Researcher: The site mixes exposed tryptophans and leucines with charged side chains and a polar loop, so a binder has to cover greasy surface without stranding polar groups. What are the two proteins?

Modeller: The target is a Paenibacillus protein containing a bacterial transcriptional activator domain, and the binder is a helical minibinder of 94 residues. All structures and binding outcomes here are computed, and none is measured.

Researcher: The target sequence is MTEQDSIHKQQLCTQLFEQLHKNSFRILSDDWILRERDKWEEKLFTLSQFMSERCLESGEIVEAIKYLEWAIHFQPENEEVLKQIGDLYLSYSQLEQKDLEKQSS

The starting binder is SREAGHSAMKVLIFTQVVQNSKQNIPKEKLKELFKEFSEKFDKLYDKEYSDEEVYEASKKVFKKIDPNITKEEILNIISSKRKISDLFEKVESQ

The predicted pose of the binder on its target:
Amino acid sequence: MTEQDSIHKQQLCTQLFEQLHKNSFRILSDDWILRERDKWEEKLFTLSQFMSERCLESGEIVEAIKYLEWAIHFQPENEEVLKQIGDLYLSYSQLEQKDLEKQSS
Amino acid sequence: SREAGHSAMKVLIFTQVVQNSKQNIPKEKLKELFKEFSEKFDKLYDKEYSDEEVYEASKKVFKKIDPNITKEEILNIISSKRKISDLFEKVESQ
Repeated sequence: MTEQDSIHKQQLCTQLFEQLHKNSFRILSDDWILRERDKWEEKLFTLSQFMSERCLESGEIVEAIKYLEWAIHFQPENEEVLKQIGDLYLSYSQLEQKDLEKQSS
Repeated sequence: SREAGHSAMKVLIFTQVVQNSKQNIPKEKLKELFKEFSEKFDKLYDKEYSDEEVYEASKKVFKKIDPNITKEEILNIISSKRKISDLFEKVESQ
């Protein structure tokens, strides 16, 4: 994937997740609608991880956590993603502590 | 894929109509209505379908969910969810 192709994909993914955030597509949770949703939610999981990785490459930790929260939304039992979220929260908290120490010196 | 995009539209349109109705429809009735909508919507799958074709296939089901829903409201929902389905398909083609 070229750099231009990756940027274009990121722009489209940004728009897609903004639209999903605005839509309450999870109101219905019965098995008969979940089977239909699974056909596209597996792909959404992959895209959310793609976006998290792009955010991490750009140093955008808060945004990366947002996309990992989407990933866990699609796969709630994914222990690997849960660990990533926890590790990022820890990393972000340590950066905030260092910033506070600099301001007080 | 086109198949995943079609399924996304199906779910997003039906869910929005149910949400907008603000009625407490029994779950067994909702299941029957979804099945009816899904069957009519799937008949469109063989080729690209317009918003008008989706409206014509779905209008009777949606009137059962919300008797006061207008053609304009149904078309607006269809158009809005097609935008999402189209974005999803574009991302997949990258």

Each round is compared with the baseline, the best design so far. What does Leu30Asp do in the binder's second helix?

Modeller: The modelled interaction gets weaker, so leucine stays. Leu30 lies against the target's Trp32, which aspartate only grazes. A short, charged side chain is probably a poor cover for an indole ring.

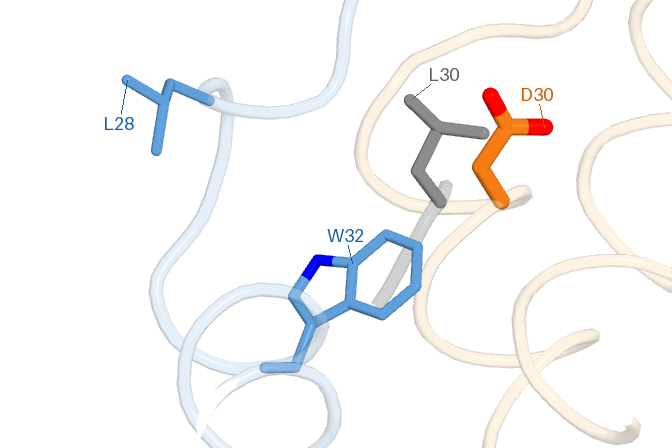
Leu30Asp near the target's Leu28 and Trp32, with the old side chain gray, the new one orange and target residues blue. Throughout, dashed lines are the polar contacts of just the one model drawn; the text follows the consensus of the predictions, so the two can differ.

Researcher: And Phe34Met, on the same helix?

Modeller: That is a large predicted loss, and it is dropped. Phe34 rests against the target's Trp32, Ile33 and Glu36, whereas the methionine variant has no reliable placement on the target. Both residues are nonpolar, so the rigid, flat ring may be what matters.

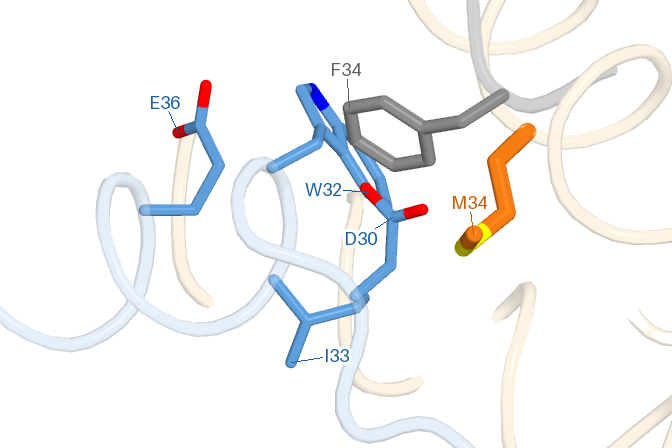
Phe34Met with the target's Asp30, Trp32, Ile33 and Glu36.

Researcher: What about Val91Ile, in the fourth helix?

Modeller: It is predicted to be harmless, with no gain, so the baseline stands. Valine meets the target's Lys9, Leu12, Cys13 and Leu47, and isoleucine reaches Leu16 as well. There seems to be room for the extra carbon but no reward for it.

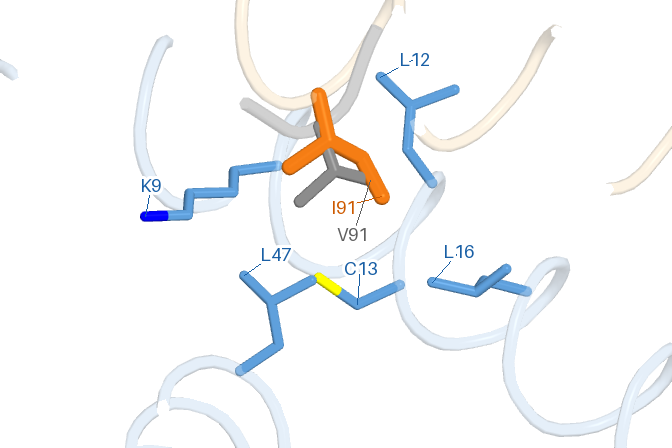
Val91Ile among the target's Lys9, Leu12, Cys13, Leu16 and Leu47.

Researcher: How does Leu12Gln fare in the first helix?

Modeller: The modelled interaction gets much weaker, and leucine is retained. The binder's Leu12 touches the target's Phe25 and Trp40, while glutamine keeps only Phe25. A polar amide in these aromatic surroundings probably gives up water without finding hydrogen-bond partners in return.

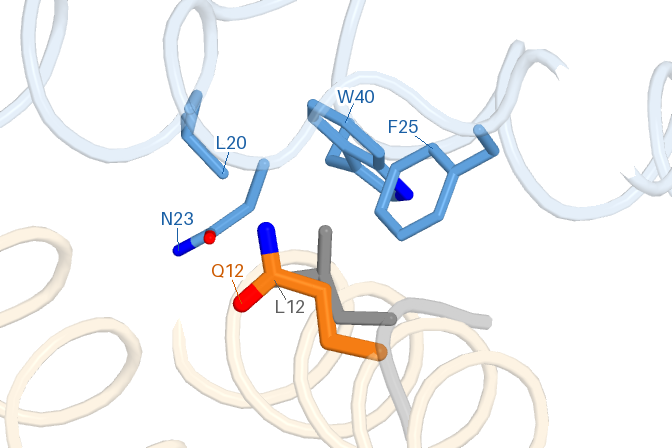
Leu12Gln with the target's Leu20, Asn23, Phe25 and Trp40.

Researcher: One turn along, what does Thr15Asp do?

Modeller: It brings a predicted gain and becomes the baseline. Threonine sits against the target's Phe25 and Leu28. Aspartate gives up that packing and forms a salt bridge with the target's Arg37. The likely lesson is that a carboxylate suits this spot because polar partners are within reach.

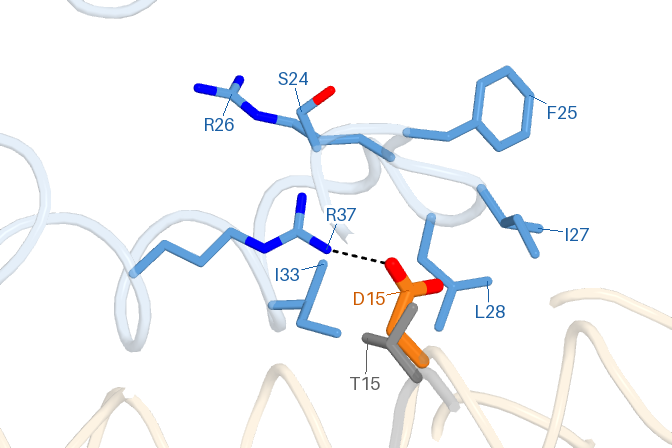
Thr15Asp beside target residues Ser24 to Leu28, Ile33 and Arg37.

Researcher: And Gln16Arg next door?

Modeller: That is predicted to be harmful and is not kept. Glutamine only brushes the target's Asn23, and arginine just skims Asn23 and Ser24. Meanwhile the binder's Asp15 loses its bridge to the target's Arg37. The new positive charge may disturb that pairing while earning little of its own.

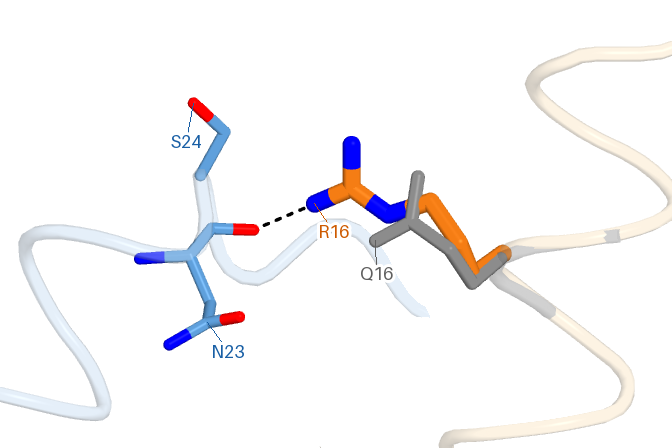
Gln16Arg near the target's Asn23 and Ser24.

Researcher: What happens with Val11Glu/Leu12Tyr/Phe14Pro together?

Modeller: The predicted loss is large, and all three are discarded. In the baseline, the binder's Val11 contacts the target's Ile33, Glu36 and Arg37, its Leu12 contacts Trp40, and its Phe14 contacts Leu28. The variant has no dependable bound position. Added charge, added bulk and a helix-breaking proline are all plausible causes, and this round cannot separate them.

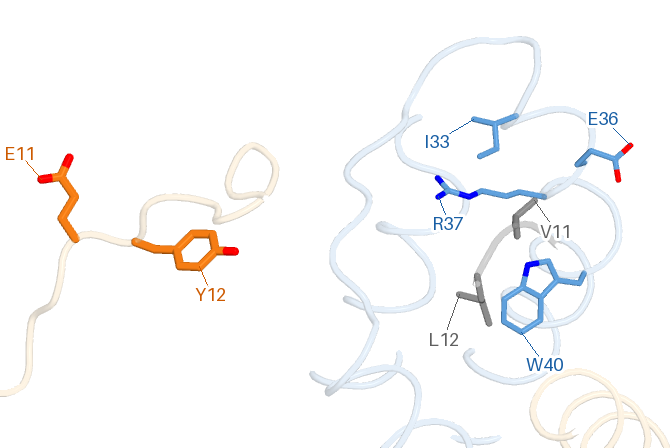
Val11Glu and Leu12Tyr, laid onto the baseline's pose, with the target's Ile33, Glu36, Arg37 and Trp40.

Researcher: What does Ala4His do near the start of that helix?

Modeller: The modelled interaction is about the same, so alanine remains. Ala4 touches the target's Trp40, while histidine instead hydrogen-bonds to the backbone of the target's Lys39. One modest contact appears to substitute for another.

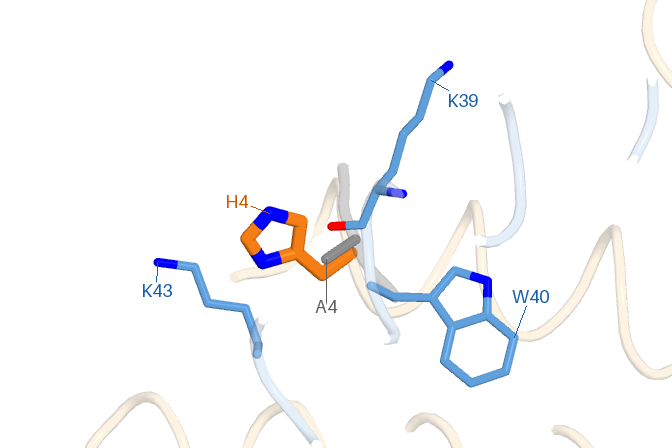
Ala4His with the target's Lys39, Trp40 and Lys43.

Researcher: Back in the second helix, how does Phe34Tyr fare?

Modeller: It is a predicted loss, so phenylalanine stays. Tyrosine still meets the target's Trp32 and Ile33 but no longer Glu36, and the binder's Asp15 loses its salt bridge. The hydroxyl may be hard to accommodate. Taken with methionine, this suggests a preference for an unsubstituted aromatic ring.

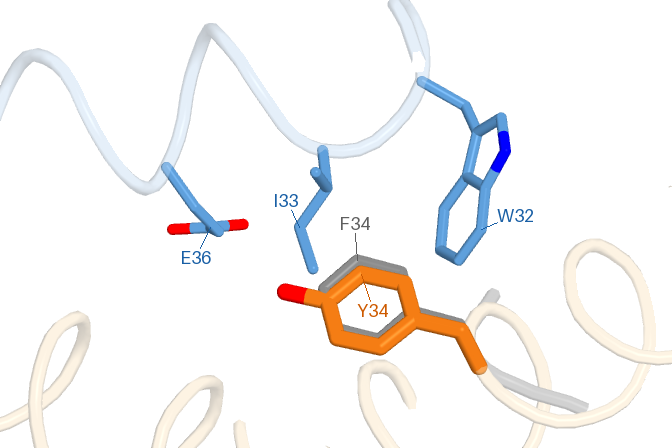
Phe34Tyr against the target's Trp32, Ile33 and Glu36.

Researcher: And Leu87Ile in the fourth helix?

Modeller: The modelled interaction gets weaker, and the baseline is unchanged. Both isomers touch the target's Gln15 and Leu16, so their own contacts don't explain it. Branching close to the backbone might nudge the helices, since the binder's Asp15 and Val18 lose contacts elsewhere.

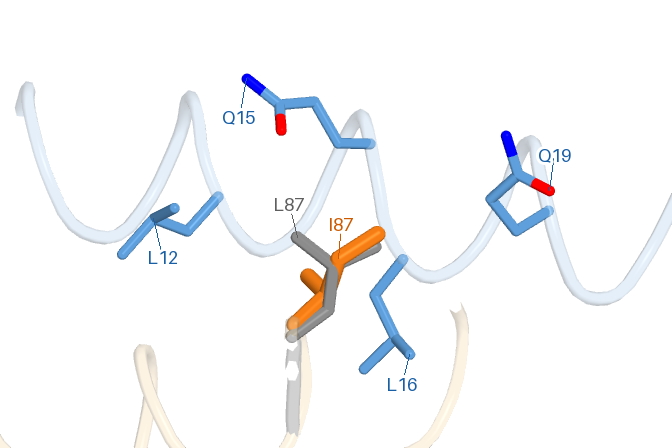
Leu87Ile with the target's Leu12, Gln15, Leu16 and Gln19.

Researcher: What about reversing a charge with Lys10Asp?

Modeller: That is predicted to be harmful, so lysine is retained. Lys10 lies along the target's Glu36 and forms a salt bridge with it. Aspartate finds no lasting partner, and the binder shifts on the target. Losing the attraction and placing an acid near another acid probably both contribute.

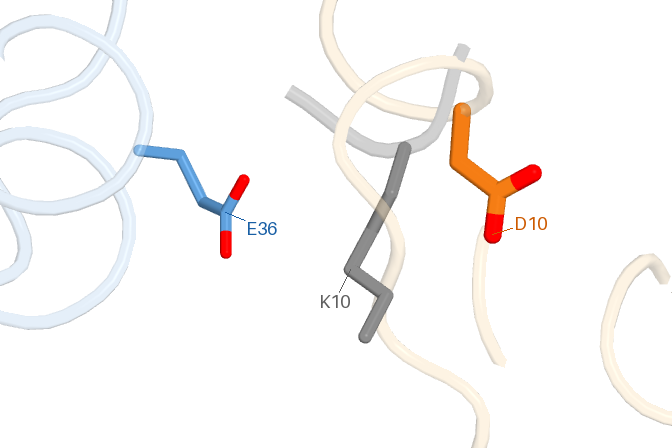
Lys10Asp beside the target's Glu36.

Researcher: What does Val11Glu do on its own?

Modeller: It causes a large predicted loss and is set aside. Valine sits against the target's Ile33, Glu36 and Arg37. Glutamate forms a salt bridge with Arg37, hydrogen-bonds to Trp40 and touches Phe25, but the binder moves. Its Lys10 no longer rests on the target's Glu36, and its Asp15 loses Arg37. The new polar contacts seem to come at the expense of the original fit. This replacement could account for the earlier triple's loss, though that doesn't clear the other two.

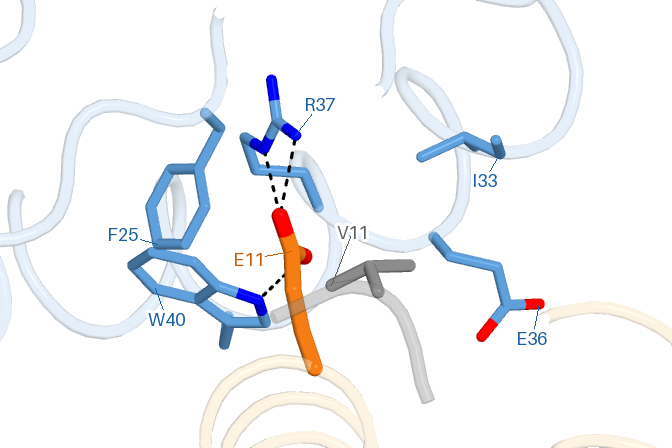
Val11Glu with the target's Phe25, Ile33, Glu36, Arg37 and Trp40.

Researcher: How does Ala8Leu fare?

Modeller: The modelled interaction gets stronger, and this joins Asp15 in the baseline. Both side chains touch the target's Trp40, but leucine offers more nonpolar surface, which probably covers the ring better. The binder's Ser7 and Val11 now also engage that tryptophan, while its Ala4 and Leu12 let go of it.

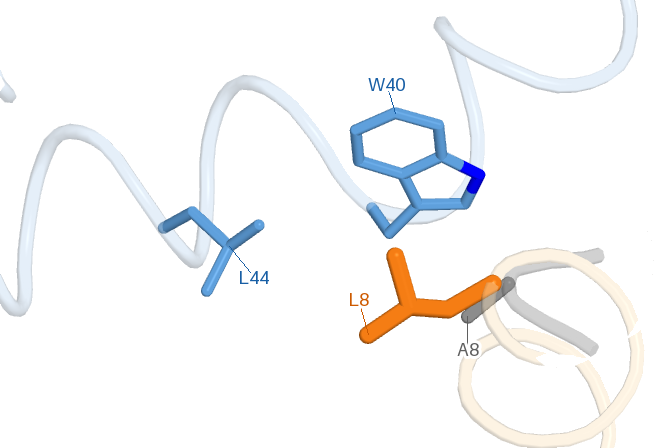
Ala8Leu with the target's Trp40 and Leu44.

Researcher: And Gln19Ser in the binder?

Modeller: It is predicted to be harmless but no help, so glutamine stays. Glutamine both rests on the target's Ser24 and hydrogen-bonds to it, and serine preserves just the bond. The extra length appears to be dispensable.

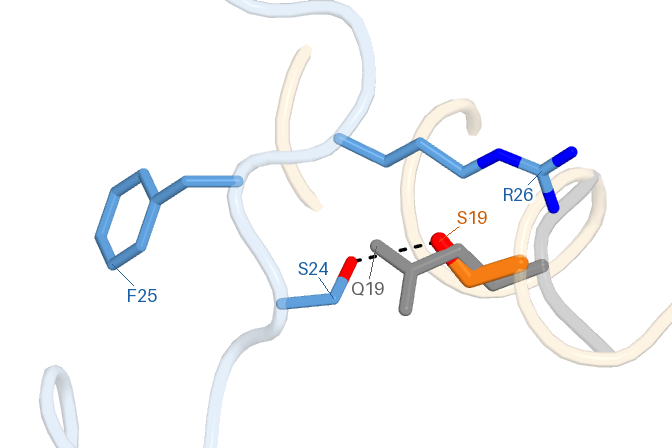
Gln19Ser near the target's Ser24, Phe25 and Arg26.

Researcher: What comes of Lys27Ser/Thr70Ser/Val91Ala?

Modeller: Together they are predicted to be helpful, and all three enter the baseline. Position 27 trades a salt bridge with the target's Asp30 for a hydrogen bond to Trp32. Position 70, in a binder loop, has no persistent target contact either way. Ala91 keeps the target's Leu47 but loses Lys9, Leu12 and Cys13. No single replacement can take the credit, although extensive packing at position 91 seems unnecessary.

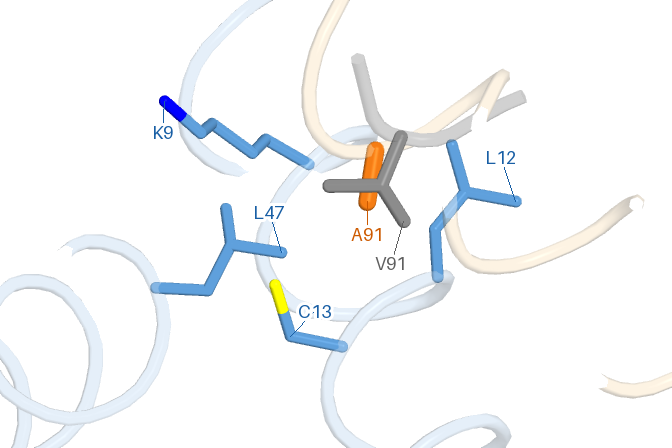
Val91Ala with the target's Lys9, Leu12, Cys13 and Leu47.

Researcher: And Leu87Met?

Modeller: It gives a predicted loss, so leucine remains. Methionine keeps the contacts with the target's Gln15 and Leu16 and adds Gln19, which doesn't explain the decline. As isoleucine also falls short, leucine's particular shape may matter more than how far a side chain reaches.

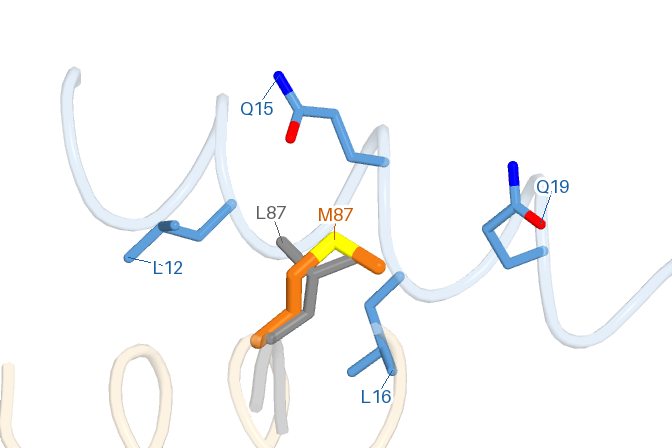
Leu87Met with the target's Leu12, Gln15, Leu16 and Gln19.

Researcher: Which design comes out best overall?

Modeller: The one carrying Ala8Leu/Thr15Asp/Lys27Ser/Thr70Ser/Val91Ala. Its modelled interaction is much stronger than the starting binder's, and its interface is predicted with confidence.

Its sequence is SREAGHSLMKVLIFDQVVQNSKQNIPSEKLKELFKEFSEKFDKLYDKEYSDEEVYEASKKVFKKIDPNISKEEILNIISSKRKISDLFEKAESQ

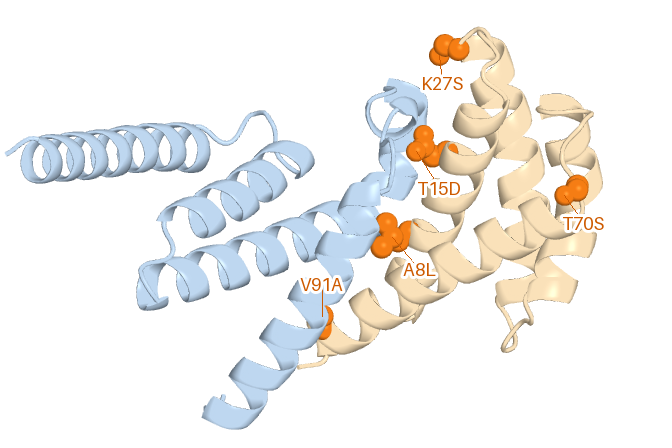
The final complex, with the target pale blue, the binder pale orange and side chains that differ from the start as orange spheres.

Researcher: So what does this target want from a binder?

Modeller: The predictions favor nonpolar cover for its two tryptophans. The binder's Leu8 and Val11 lie on the target's Trp40, with Leu8 also reaching Leu44, while the binder's Leu30 and Phe34 lie on Trp32. Leucine is also preferred at binder positions 12 and 87. The binder's Phe88 meets the target's Leu16, Trp40, Lys43, Leu44 and Leu47, so it looks important, though no round tests it.

They also favor charges at specific places: lysine at binder position 10, facing the target's Glu36, and aspartate at 15. In the final model that aspartate no longer bridges to the target's Arg37. It hydrogen-bonds to Ser24 and the backbone of Phe25, Arg26 and Ile27, so its value may lie in accepting hydrogen bonds as much as in pairing charges. Binder positions 4, 19 and 91 look more forgiving, and the serines at 27 and 70 are supported only in combination with Ala91.

The predictions argue against acids at binder positions 10, 11 and 30, glutamine at 12 and arginine at 16. They also discourage similar-looking substitutes for Phe34 and Leu87, where side-chain shape appears to count as well as hydrophobicity.